How can a small helical protein cover a stretch of oily and aromatic side chains while satisfying the polar groups scattered among them? That is the problem posed by this site on nucleoside 2-deoxyribosyltransferase from an Anaerolineae bacterium.

Target sequence: MSTYPQVVLFGSISGGWRERAVIPVLERLGVTYFNPASGGDWTPEMGRREGEAMAHAETILMVFTNDLPSFTGLAETGWAALGAVERGQLFILCLPSENFRANTPWYLRWSGYVQRITRLFNHYAKSSRLLVREHAAKFTHPNIHVVDSLEEAVTLLRQRYAVAQS

The starting binder, with 75 residues and three helices: DDLPEKIKKRVNSIYDYIKYIAEEAQKYDPDSEQTKFTQILVKTVSLAASIILIIADSDDDDALEIAEFLLQFMR

A model of the two together, with the target as the first chain:
Amino acid sequence: MSTYPQVVLFGSISGGWRERAVIPVLERLGVTYFNPASGGDWTPEMGRREGEAMAHAETILMVFTNDLPSFTGLAETGWAALGAVERGQLFILCLPSENFRANTPWYLRWSGYVQRITRLFNHYAKSSRLLVREHAAKFTHPNIHVVDSLEEAVTLLRQRYAVAQS
Amino acid sequence: DDLPEKIKKRVNSIYDYIKYIAEEAQKYDPDSEQTKFTQILVKTVSLAASIILIIADSDDDDALEIAEFLLQFMR
């Protein structure tokens, strides 16, 4: 008998949000989770595993951080939201709105060219996240929640998985 | 693989992934605003990946290191 994780932890690879804020809460609640974060490049097998976990989960959590753009995560957001509506899953999107900035590594900071390119990518990332936010606000499905902070996302998880007093 | 080939391979992996997402999204109502929005996001990611490849092919002495740094933006 196969038991699928209850919550999938999609979103930014960076920022440590899974380990610092979400996983400890889920473990305290006795909730199982799938952490797809890995260091490797995407493969078709990885995509199938992610799709399978997402299709059977109770909750899809998508968290973006402000340290890196996480461009591929933006496309995953559209895919995950479509699936969540179809399957009746809880979908929580944590998409911080301002003060996004990826930092140029110190060994590249001396180059004006590198700083201009980094600034271009940061602007593009901000515009792309604003686009996602604007479209996400048009979702009127009761299972879709867009929040501005990780704290709000965690609150929704606690509300969903609160255990009755025994 | 040497660095230019590794960068091209990583960009191609990104293209393959977002193509996979686009194909998965087509399993829903293709005329819905939500499906169209997902396809726009796929194109947005594709553009970012393409810019990285253009930078990697530039004449800049640090082009490959810059491209490698920018690939972190995709994750």
């Amino acid at each position: 008998m196969s038991t699928y994780p209850q919550v999938v932890l999609f979103g930014s690879i960076s920022g440590g949000w899974r380990e610092r804020a979400v996983i400890p809460v889920l473990e305290r609640l006795g909730v199982t989770y799938f952490n797809p974060a890995s260091g490797g490049d995407w493969t078709p097998e990885m995509g199938r595993r992610e799709g399978e976990a997402m299709a059977h989960a109770e909750t899809i959590l998508m968290v973006f951080t402000n340290d890196l753009p996480s461009f591929t995560g933006l496309a995953e957001t559209g895919w995950a939201a479509l699936g969540a509506v179809e399957r009746g899953q809880l979908f929580i999107l944590c998409l911080p709105s301002e003060n996004f900035r990826a930092n140029t590594p110190w060994y590249l900071r001396w180059s004006g060219y590198v700083q201009r390119i980094t600034r271009l990518f940061n602007h593009y990332a901000k515009s792309s996240r604003l686009l996602v936010r604007e479209h996400a606000a048009k979702f009127t499905h009761p299972n879709i929640h867009v929040v501005d902070s990780l704290e709000e996302a965690v609150t929704l998880l606690r509300q969903r998985y609160a255990v009755a007093q025994s | 693989d040497d660095l230019p080939e590794k960068i091209k391979k990583r960009v191609n992996s990104i293209y393959d992934y977002i193509k996979y997402i686009a194909e998965e999204a087509q399993k829903y109502d293709p005329d819905s605003e939500q499906t169209k929005f997902t396809q726009i996001l796929v194109k947005t990611v594709s553009l970012a990946a393409s810019i990285i490849l253009i930078i990697a092919d530039s004449d800049d002495d640090d082009a490959l290191e810059i491209a490698e740094f920018l690939l972190q933006f995709m994750r």

All structures and outcomes here are inferred by computation, not measured. Each round makes substitutions in the reference, the best binder so far. Three-letter residue names belong to the target unless marked as the binder's.

Round 1. In which direction do phenylalanine 37 to glutamine, alanine 48 to leucine and aspartate 62 to alanine shift affinity?

Prediction: Upward; affinity likely rises. In binder helix 2, glutamine keeps the old ring's packing partners and adds hydrogen bonds to Thr77 and His135, while leucine stays on Phe71 and trades Tyr124 for Phe121. Position 62 still touches Trp110. Any of the three may contribute, and all enter the reference.

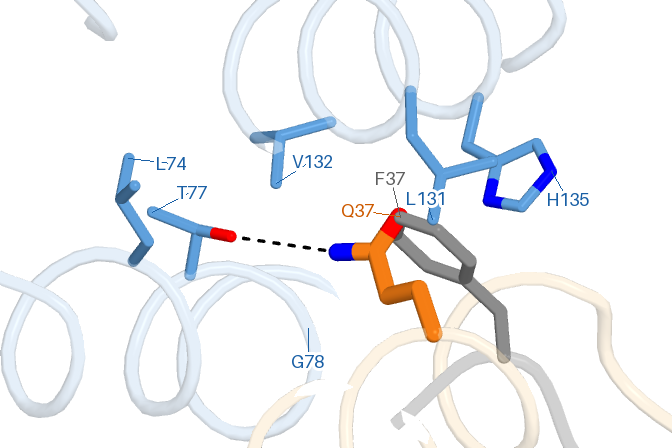
Phenylalanine 37 (old side chain, gray) to glutamine (new, orange), with target Thr77, Leu131 and His135 (blue). Here and below, any dashes link polar atoms that lie close in one sampled model; the text goes by what most predictions agree on, which may be fewer bonds.

Round 2. Do tyrosine 20 to leucine, leucine 41 to methionine and isoleucine 51 to valine enhance affinity?

Prediction: No, it is diminished. Methionine adds Ser128 to its contacts, but the shorter valine leaves Phe121, and position 20 no longer grazes Trp79. Lost hydrophobic contact may outweigh the gain.

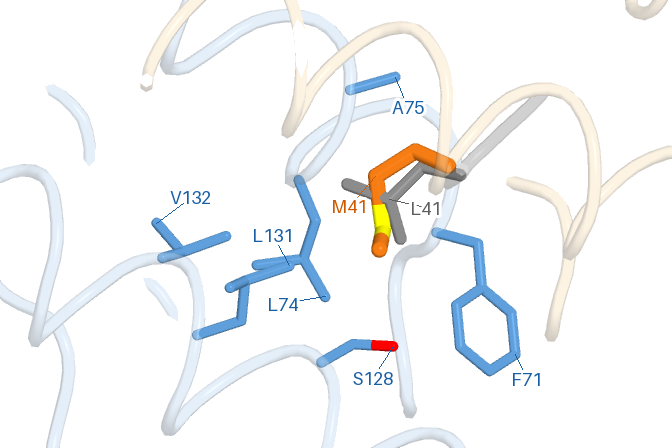
Leucine 41 to methionine, with target Leu74, Ala75 and Ser128.

Round 3. Would you kindly say whether glutamate 65 to glutamine, leucine 70 to alanine and methionine 74 to phenylalanine tighten or loosen binding?

Prediction: Neither; the variant binds about as well, and the reference stays. In binder helix 3, alanine gives up Ile117, while the new ring lies against Phe71, Thr72 and Phe121, perhaps compensating. Position 65 has little contact to lose.

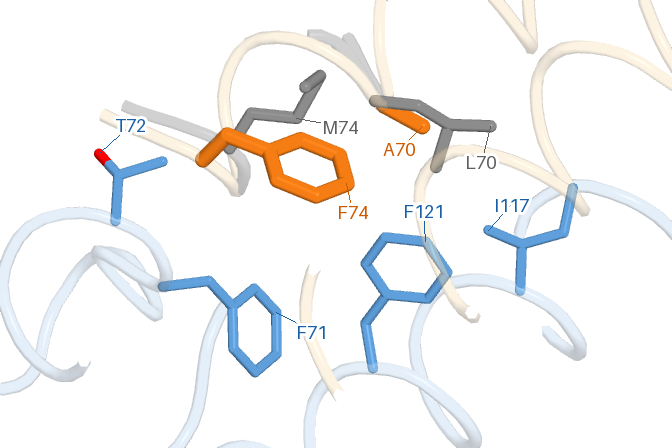
Methionine 74 to phenylalanine and leucine 70 to alanine, with target Phe71, Ile117 and Phe121.

Round 4. With isoleucine 18 to lysine, tyrosine 28 to asparagine and arginine 75 to leucine, does the binder become less sticky?

Prediction: Yes, far less sticky. The variant cannot be placed reliably, so only the old contacts offer clues. The tyrosine covers Trp79, Leu82, Gly83 and Glu86 and hydrogen-bonds to Arg87. Losing it, or putting a charge beside Ala75, could be costly.

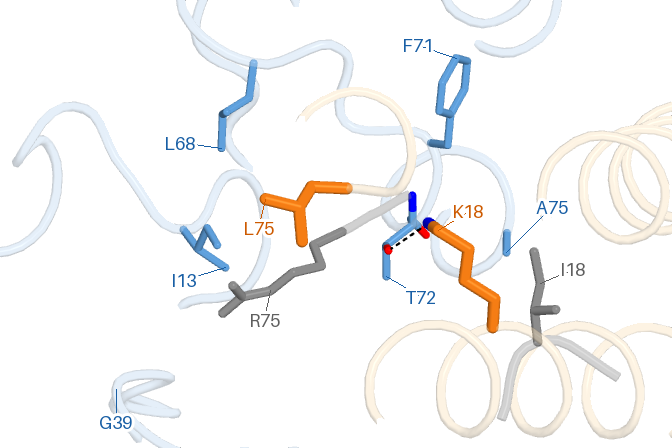
Arginine 75 to leucine and isoleucine 18 to lysine, with target Ile13, Thr72 and Ala75.

Round 5. Which way does affinity move with serine 13 to alanine and leucine 48 to phenylalanine?

Prediction: Upward; it likely rises. The ring keeps Phe71 and Phe121 and adds Leu120 and Tyr124, filling out a largely aromatic patch. Alanine stays against Trp42 and may steady binder helix 1. Either could be responsible, and both are carried forward.

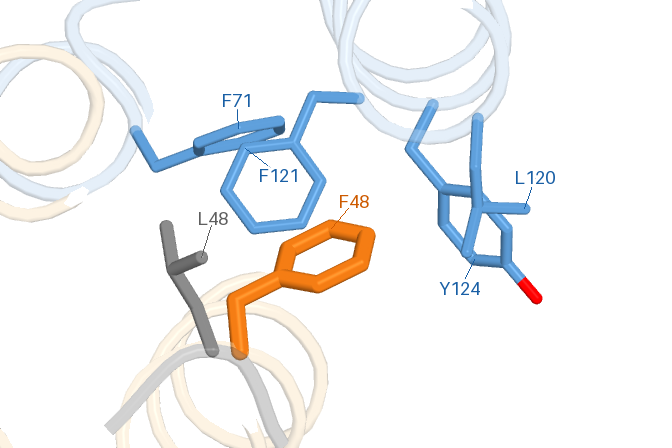
Leucine 48 to phenylalanine, with target Phe71, Leu120, Phe121 and Tyr124.

Round 6. Is affinity enhanced by glutamate 33 to serine, valine 45 to isoleucine and phenylalanine 69 to glutamate?

Prediction: No, greatly diminished. Positions 33 and 45 keep their partners, but 69 loses Leu108 and Val114, retaining only Pro105. A carboxylate probably suits this oily patch poorly.

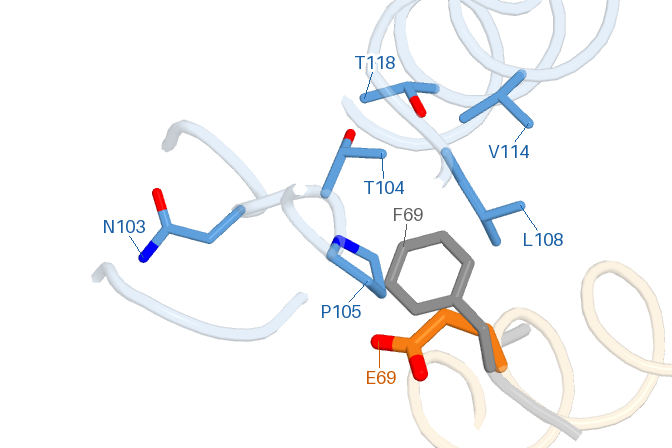
Phenylalanine 69 to glutamate, with target Pro105, Leu108 and Val114.

Round 7. Is binding tighter or looser with tyrosine 20 to phenylalanine and threonine 38 to valine?

Prediction: Looser, unfortunately. Phenylalanine settles on Trp79, but valine, now against Gly78, lacks the hydroxyl that bonds to the Trp79 backbone. That missing bond is a plausible cause.

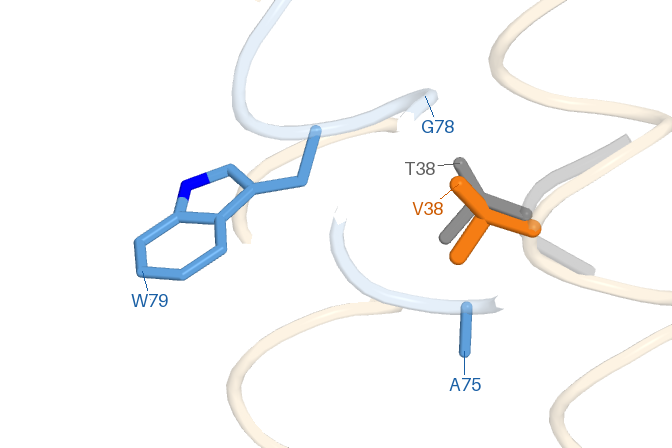
Threonine 38 to valine, with target Ala75, Gly78 and Trp79.

Round 8. Can you tell whether isoleucine 66 to phenylalanine, phenylalanine 73 to methionine and methionine 74 to leucine make the binder less sticky?

Prediction: Yes, much less sticky. Position 66 moves from Val114 to Ile117, and 74 keeps its backbone bonds. The likelier trouble is at 73, where methionine loses Leu68, Ala102, Thr118 and a backbone hydrogen bond with Phe71.

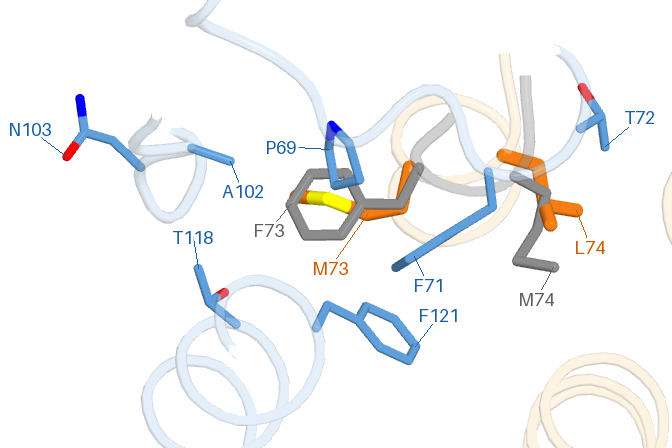
Phenylalanine 73 to methionine and methionine 74 to leucine, with target Phe71, Ala102 and Thr118.

Round 9. In which direction do isoleucine 40 to lysine, leucine 41 to isoleucine and phenylalanine 73 to methionine shift affinity?

Prediction: Downward; affinity likely drops. Lysine still touches Leu131, but position 41 loses that residue and Ser128. Methionine fills less of its pocket and forfeits backbone bonds with Ser70 and Phe71, suggesting that the ring helps align the binder's main chain.

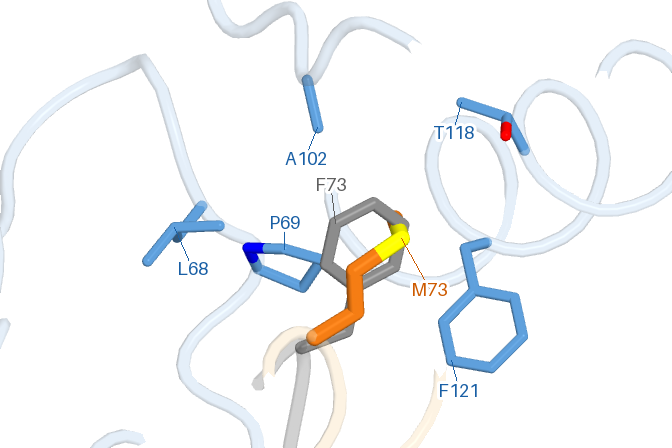
Phenylalanine 73 to methionine, with target Leu68, Pro69 and Phe121.

Round 10. Do glutamate 24 to glutamine, isoleucine 66 to phenylalanine and methionine 74 to leucine enhance affinity?

Prediction: No, it is comparable, and the reference stays. Glutamine keeps Trp79, leucine keeps the backbone bonds to Thr72, and the new ring adds Thr104 and Ile117 as its neighbors shed contacts. Two substitutions from round 8 are tolerated here, pointing to position 73 for that loss.

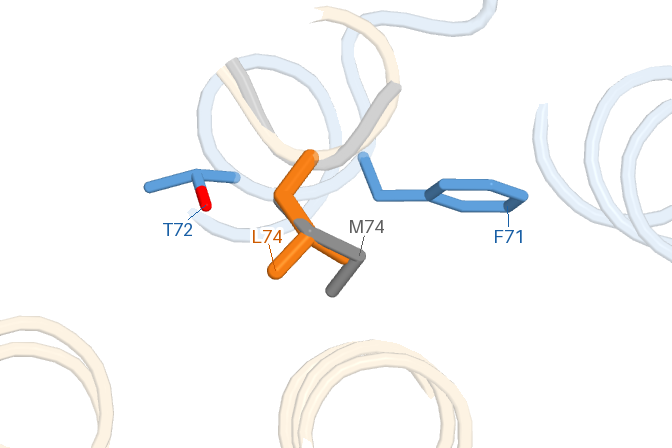
Methionine 74 to leucine, with target Phe71 and Thr72.

Round 11. Would you say that valine 45 to isoleucine and glutamate 65 to lysine tighten or loosen binding?

Prediction: They loosen it. Isoleucine gains Thr72, but lysine leaves Tyr107 and Leu108, and binder Leu41 slips off Ser128 and Leu131. Either crowding along helix 2 or the reversed charge could be responsible.

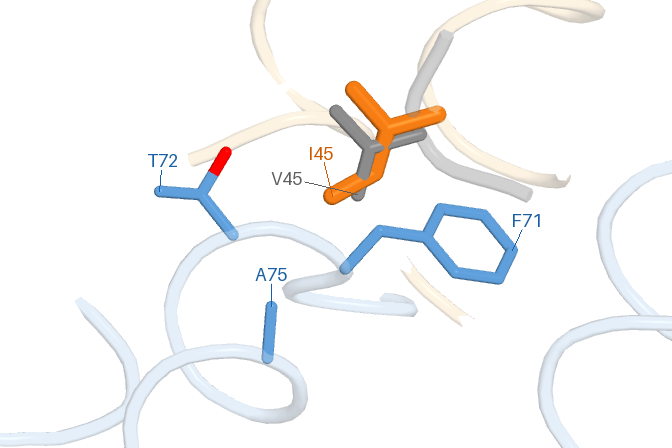
Valine 45 to isoleucine, with target Phe71, Thr72 and Ala75.

Round 12. With leucine 41 to proline and arginine 75 to methionine, does the binder become less sticky?

Prediction: Yes, far less sticky. Proline loses Ser128 and Leu131 and, lacking an amide hydrogen, probably distorts helix 2; nearby binder Gln37 loses its bond to His135. Methionine only brushes Ile13 and Ser70, where arginine makes steady contacts.

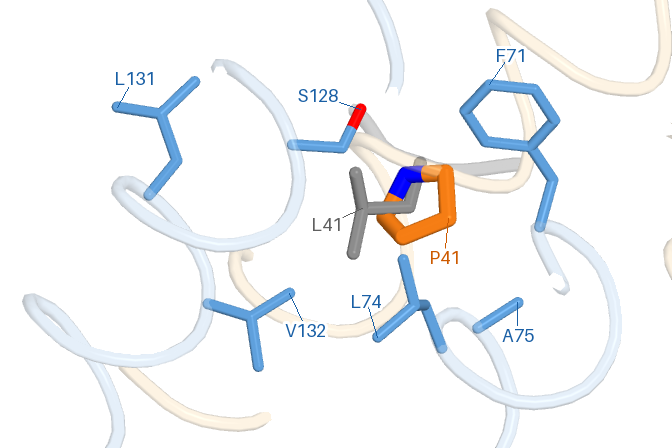
Leucine 41 to proline, with target Leu74, Ser128 and Leu131.

Round 13. Which way do phenylalanine 48 to leucine and methionine 74 to leucine move affinity?

Prediction: Neither way; it is likely unchanged, and the reference stands. Position 48 loses Leu120 but keeps its three aromatic partners, and 74 keeps its contacts. The ring may therefore be dispensable, and binder Ala13 may have mattered in round 5.

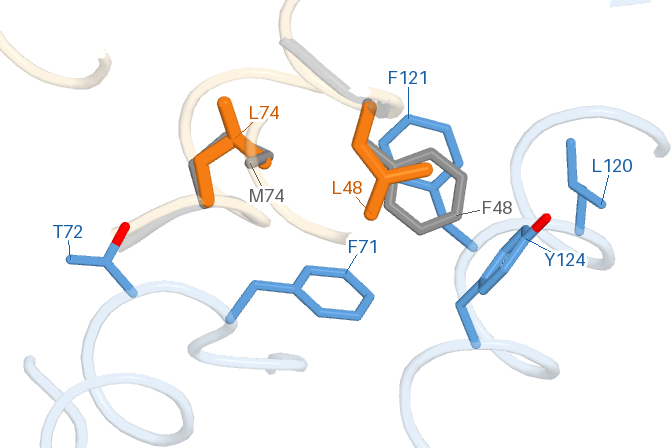
Phenylalanine 48 to leucine and methionine 74 to leucine, with target Phe71, Leu120 and Tyr124.

Round 14. Is affinity enhanced by tyrosine 17 to lysine and phenylalanine 73 to methionine?

Prediction: No, sharply diminished. Lysine forms a salt bridge with Glu76 and touches Trp42, but gives up the tyrosine's packing against Thr72 and Glu76. Methionine again loses pocket contacts and backbone bonds. The new charge pair apparently cannot repay these losses.

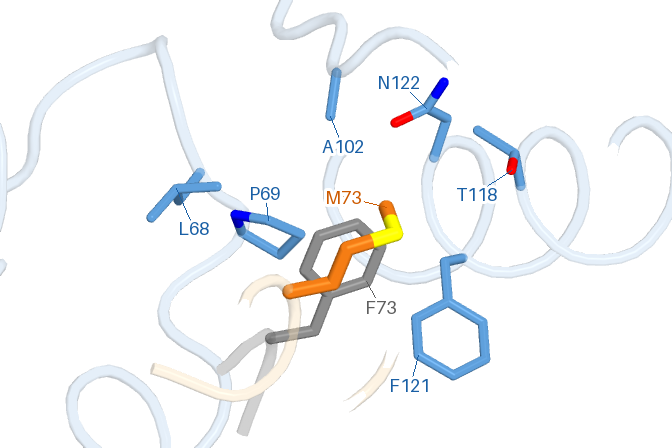
Phenylalanine 73 to methionine, with target Leu68, Ala102 and Thr118.

Round 15. Is binding tighter or looser with threonine 38 to valine, isoleucine 66 to phenylalanine and phenylalanine 73 to methionine?

Prediction: Much looser. The ring at 66 spreads over Leu108, Tyr113, Val114 and Ile117, but 38 loses its hydrogen bond and 73 loses Leu68, Ala102 and Thr118. These two costs may add together.

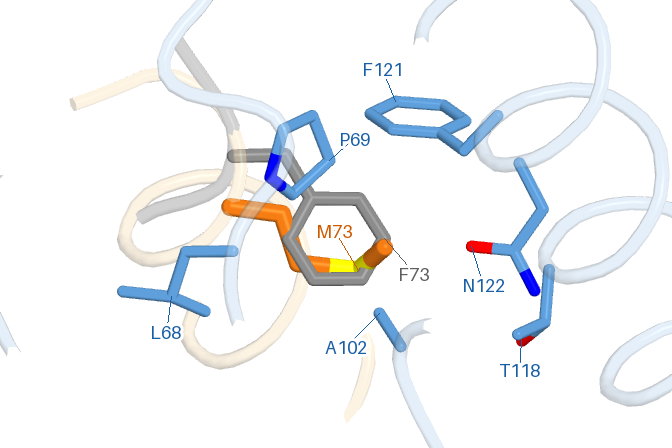
Phenylalanine 73 to methionine, with target Pro69, Thr118 and Phe121.

Round 16. Do glutamate 24 to histidine, glutamine 37 to isoleucine and phenylalanine 48 to lysine make the binder less sticky?

Prediction: Yes, far less sticky. Histidine keeps Trp79, but isoleucine cannot make glutamine's hydrogen bonds to Thr77 and His135, and lysine brings a charge among Phe71, Phe121 and Tyr124. Either mismatch could explain the fall.

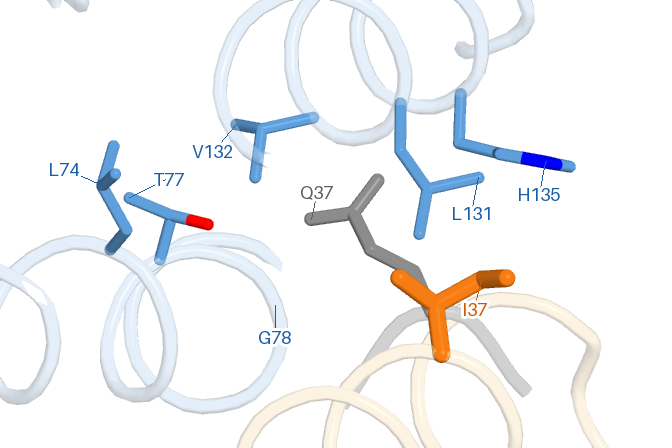
Glutamine 37 to isoleucine, with target Thr77, Leu131 and His135.

Round 17. In which direction do leucine 41 to tyrosine and phenylalanine 69 to tryptophan shift affinity?

Prediction: Neither; it is likely unchanged, so the reference stays. Tyrosine trades Leu131 for a hydrogen bond to Ser128, and tryptophan adds Ile117 and Thr118. Both sites seem to have room for larger side chains, without a net benefit.

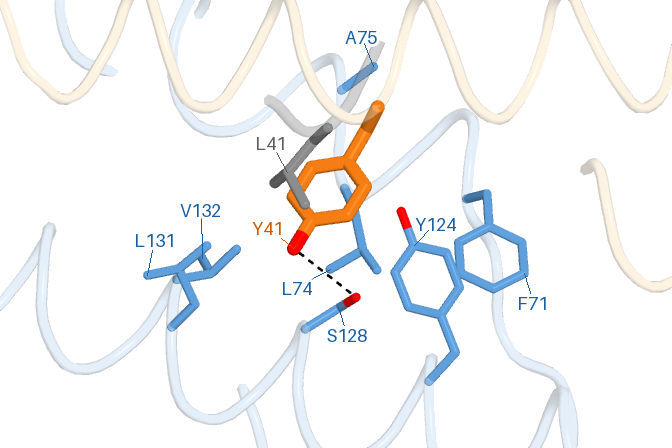
Leucine 41 to tyrosine, with target Leu74, Ser128 and Leu131.

Round 18. Do isoleucine 21 to valine, glutamate 24 to serine and leucine 70 to proline enhance affinity?

Prediction: No, it is diminished. Valine and serine both still touch Trp79, but valine falls short of Ala75 and Glu76. Proline loses Ile117 and may also bend binder helix 3.

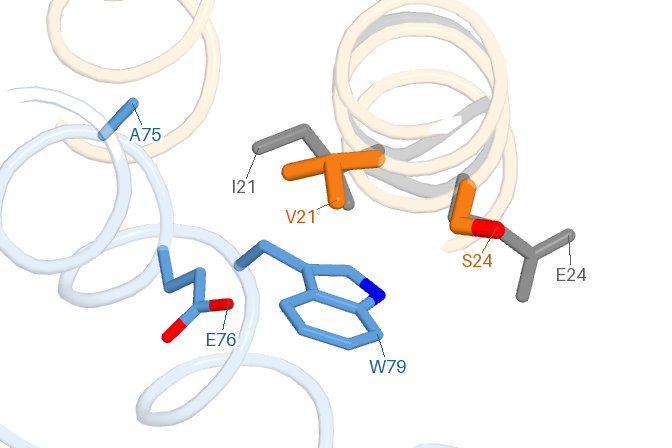
Isoleucine 21 to valine and glutamate 24 to serine, with target Ala75, Glu76 and Trp79.

The best predicted binder comes from round 5. Its interface is confidently modelled, and it differs from the start at binder Ala13, Gln37, Phe48 and Ala62.

Final sequence: DDLPEKIKKRVNAIYDYIKYIAEEAQKYDPDSEQTKQTQILVKTVSLFASIILIIADSDDDAALEIAEFLLQFMR

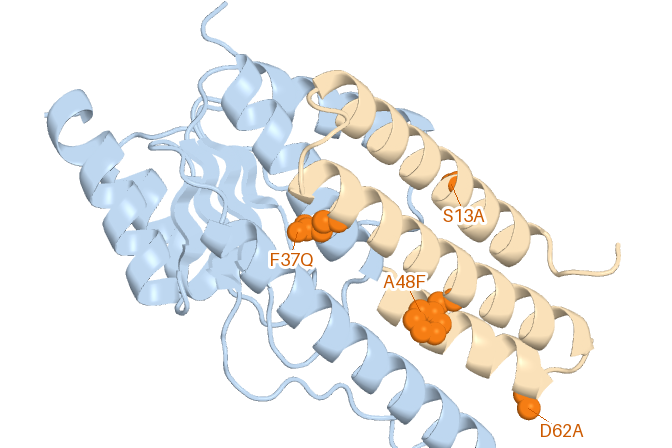
The final complex, with the target pale blue, the binder pale orange and the side chains that differ from the start as orange spheres.

The predictions favor hydrophobic packing from all three binder helices, with a few well-placed hydrogen bonds, although no substitution is tested alone. In helix 1, they favor keeping binder Tyr17, Ile21 and Tyr28 along the target helix that bears Glu76 and Trp79. In helix 2, they favor polar binder Gln37 and Thr38, leucine or perhaps tyrosine at 41, and phenylalanine or leucine at 48, facing target Phe71 and Phe121. In helix 3, they favor an aromatic ring at 69 and phenylalanine at 73, whereas 74, which hydrogen-bonds through its backbone, accepts several hydrophobic side chains. They disfavor charges at 48 and 69, methionine at 73, prolines within the helices, and trading hydrogen-bonding side chains for oily ones at 37 and 38.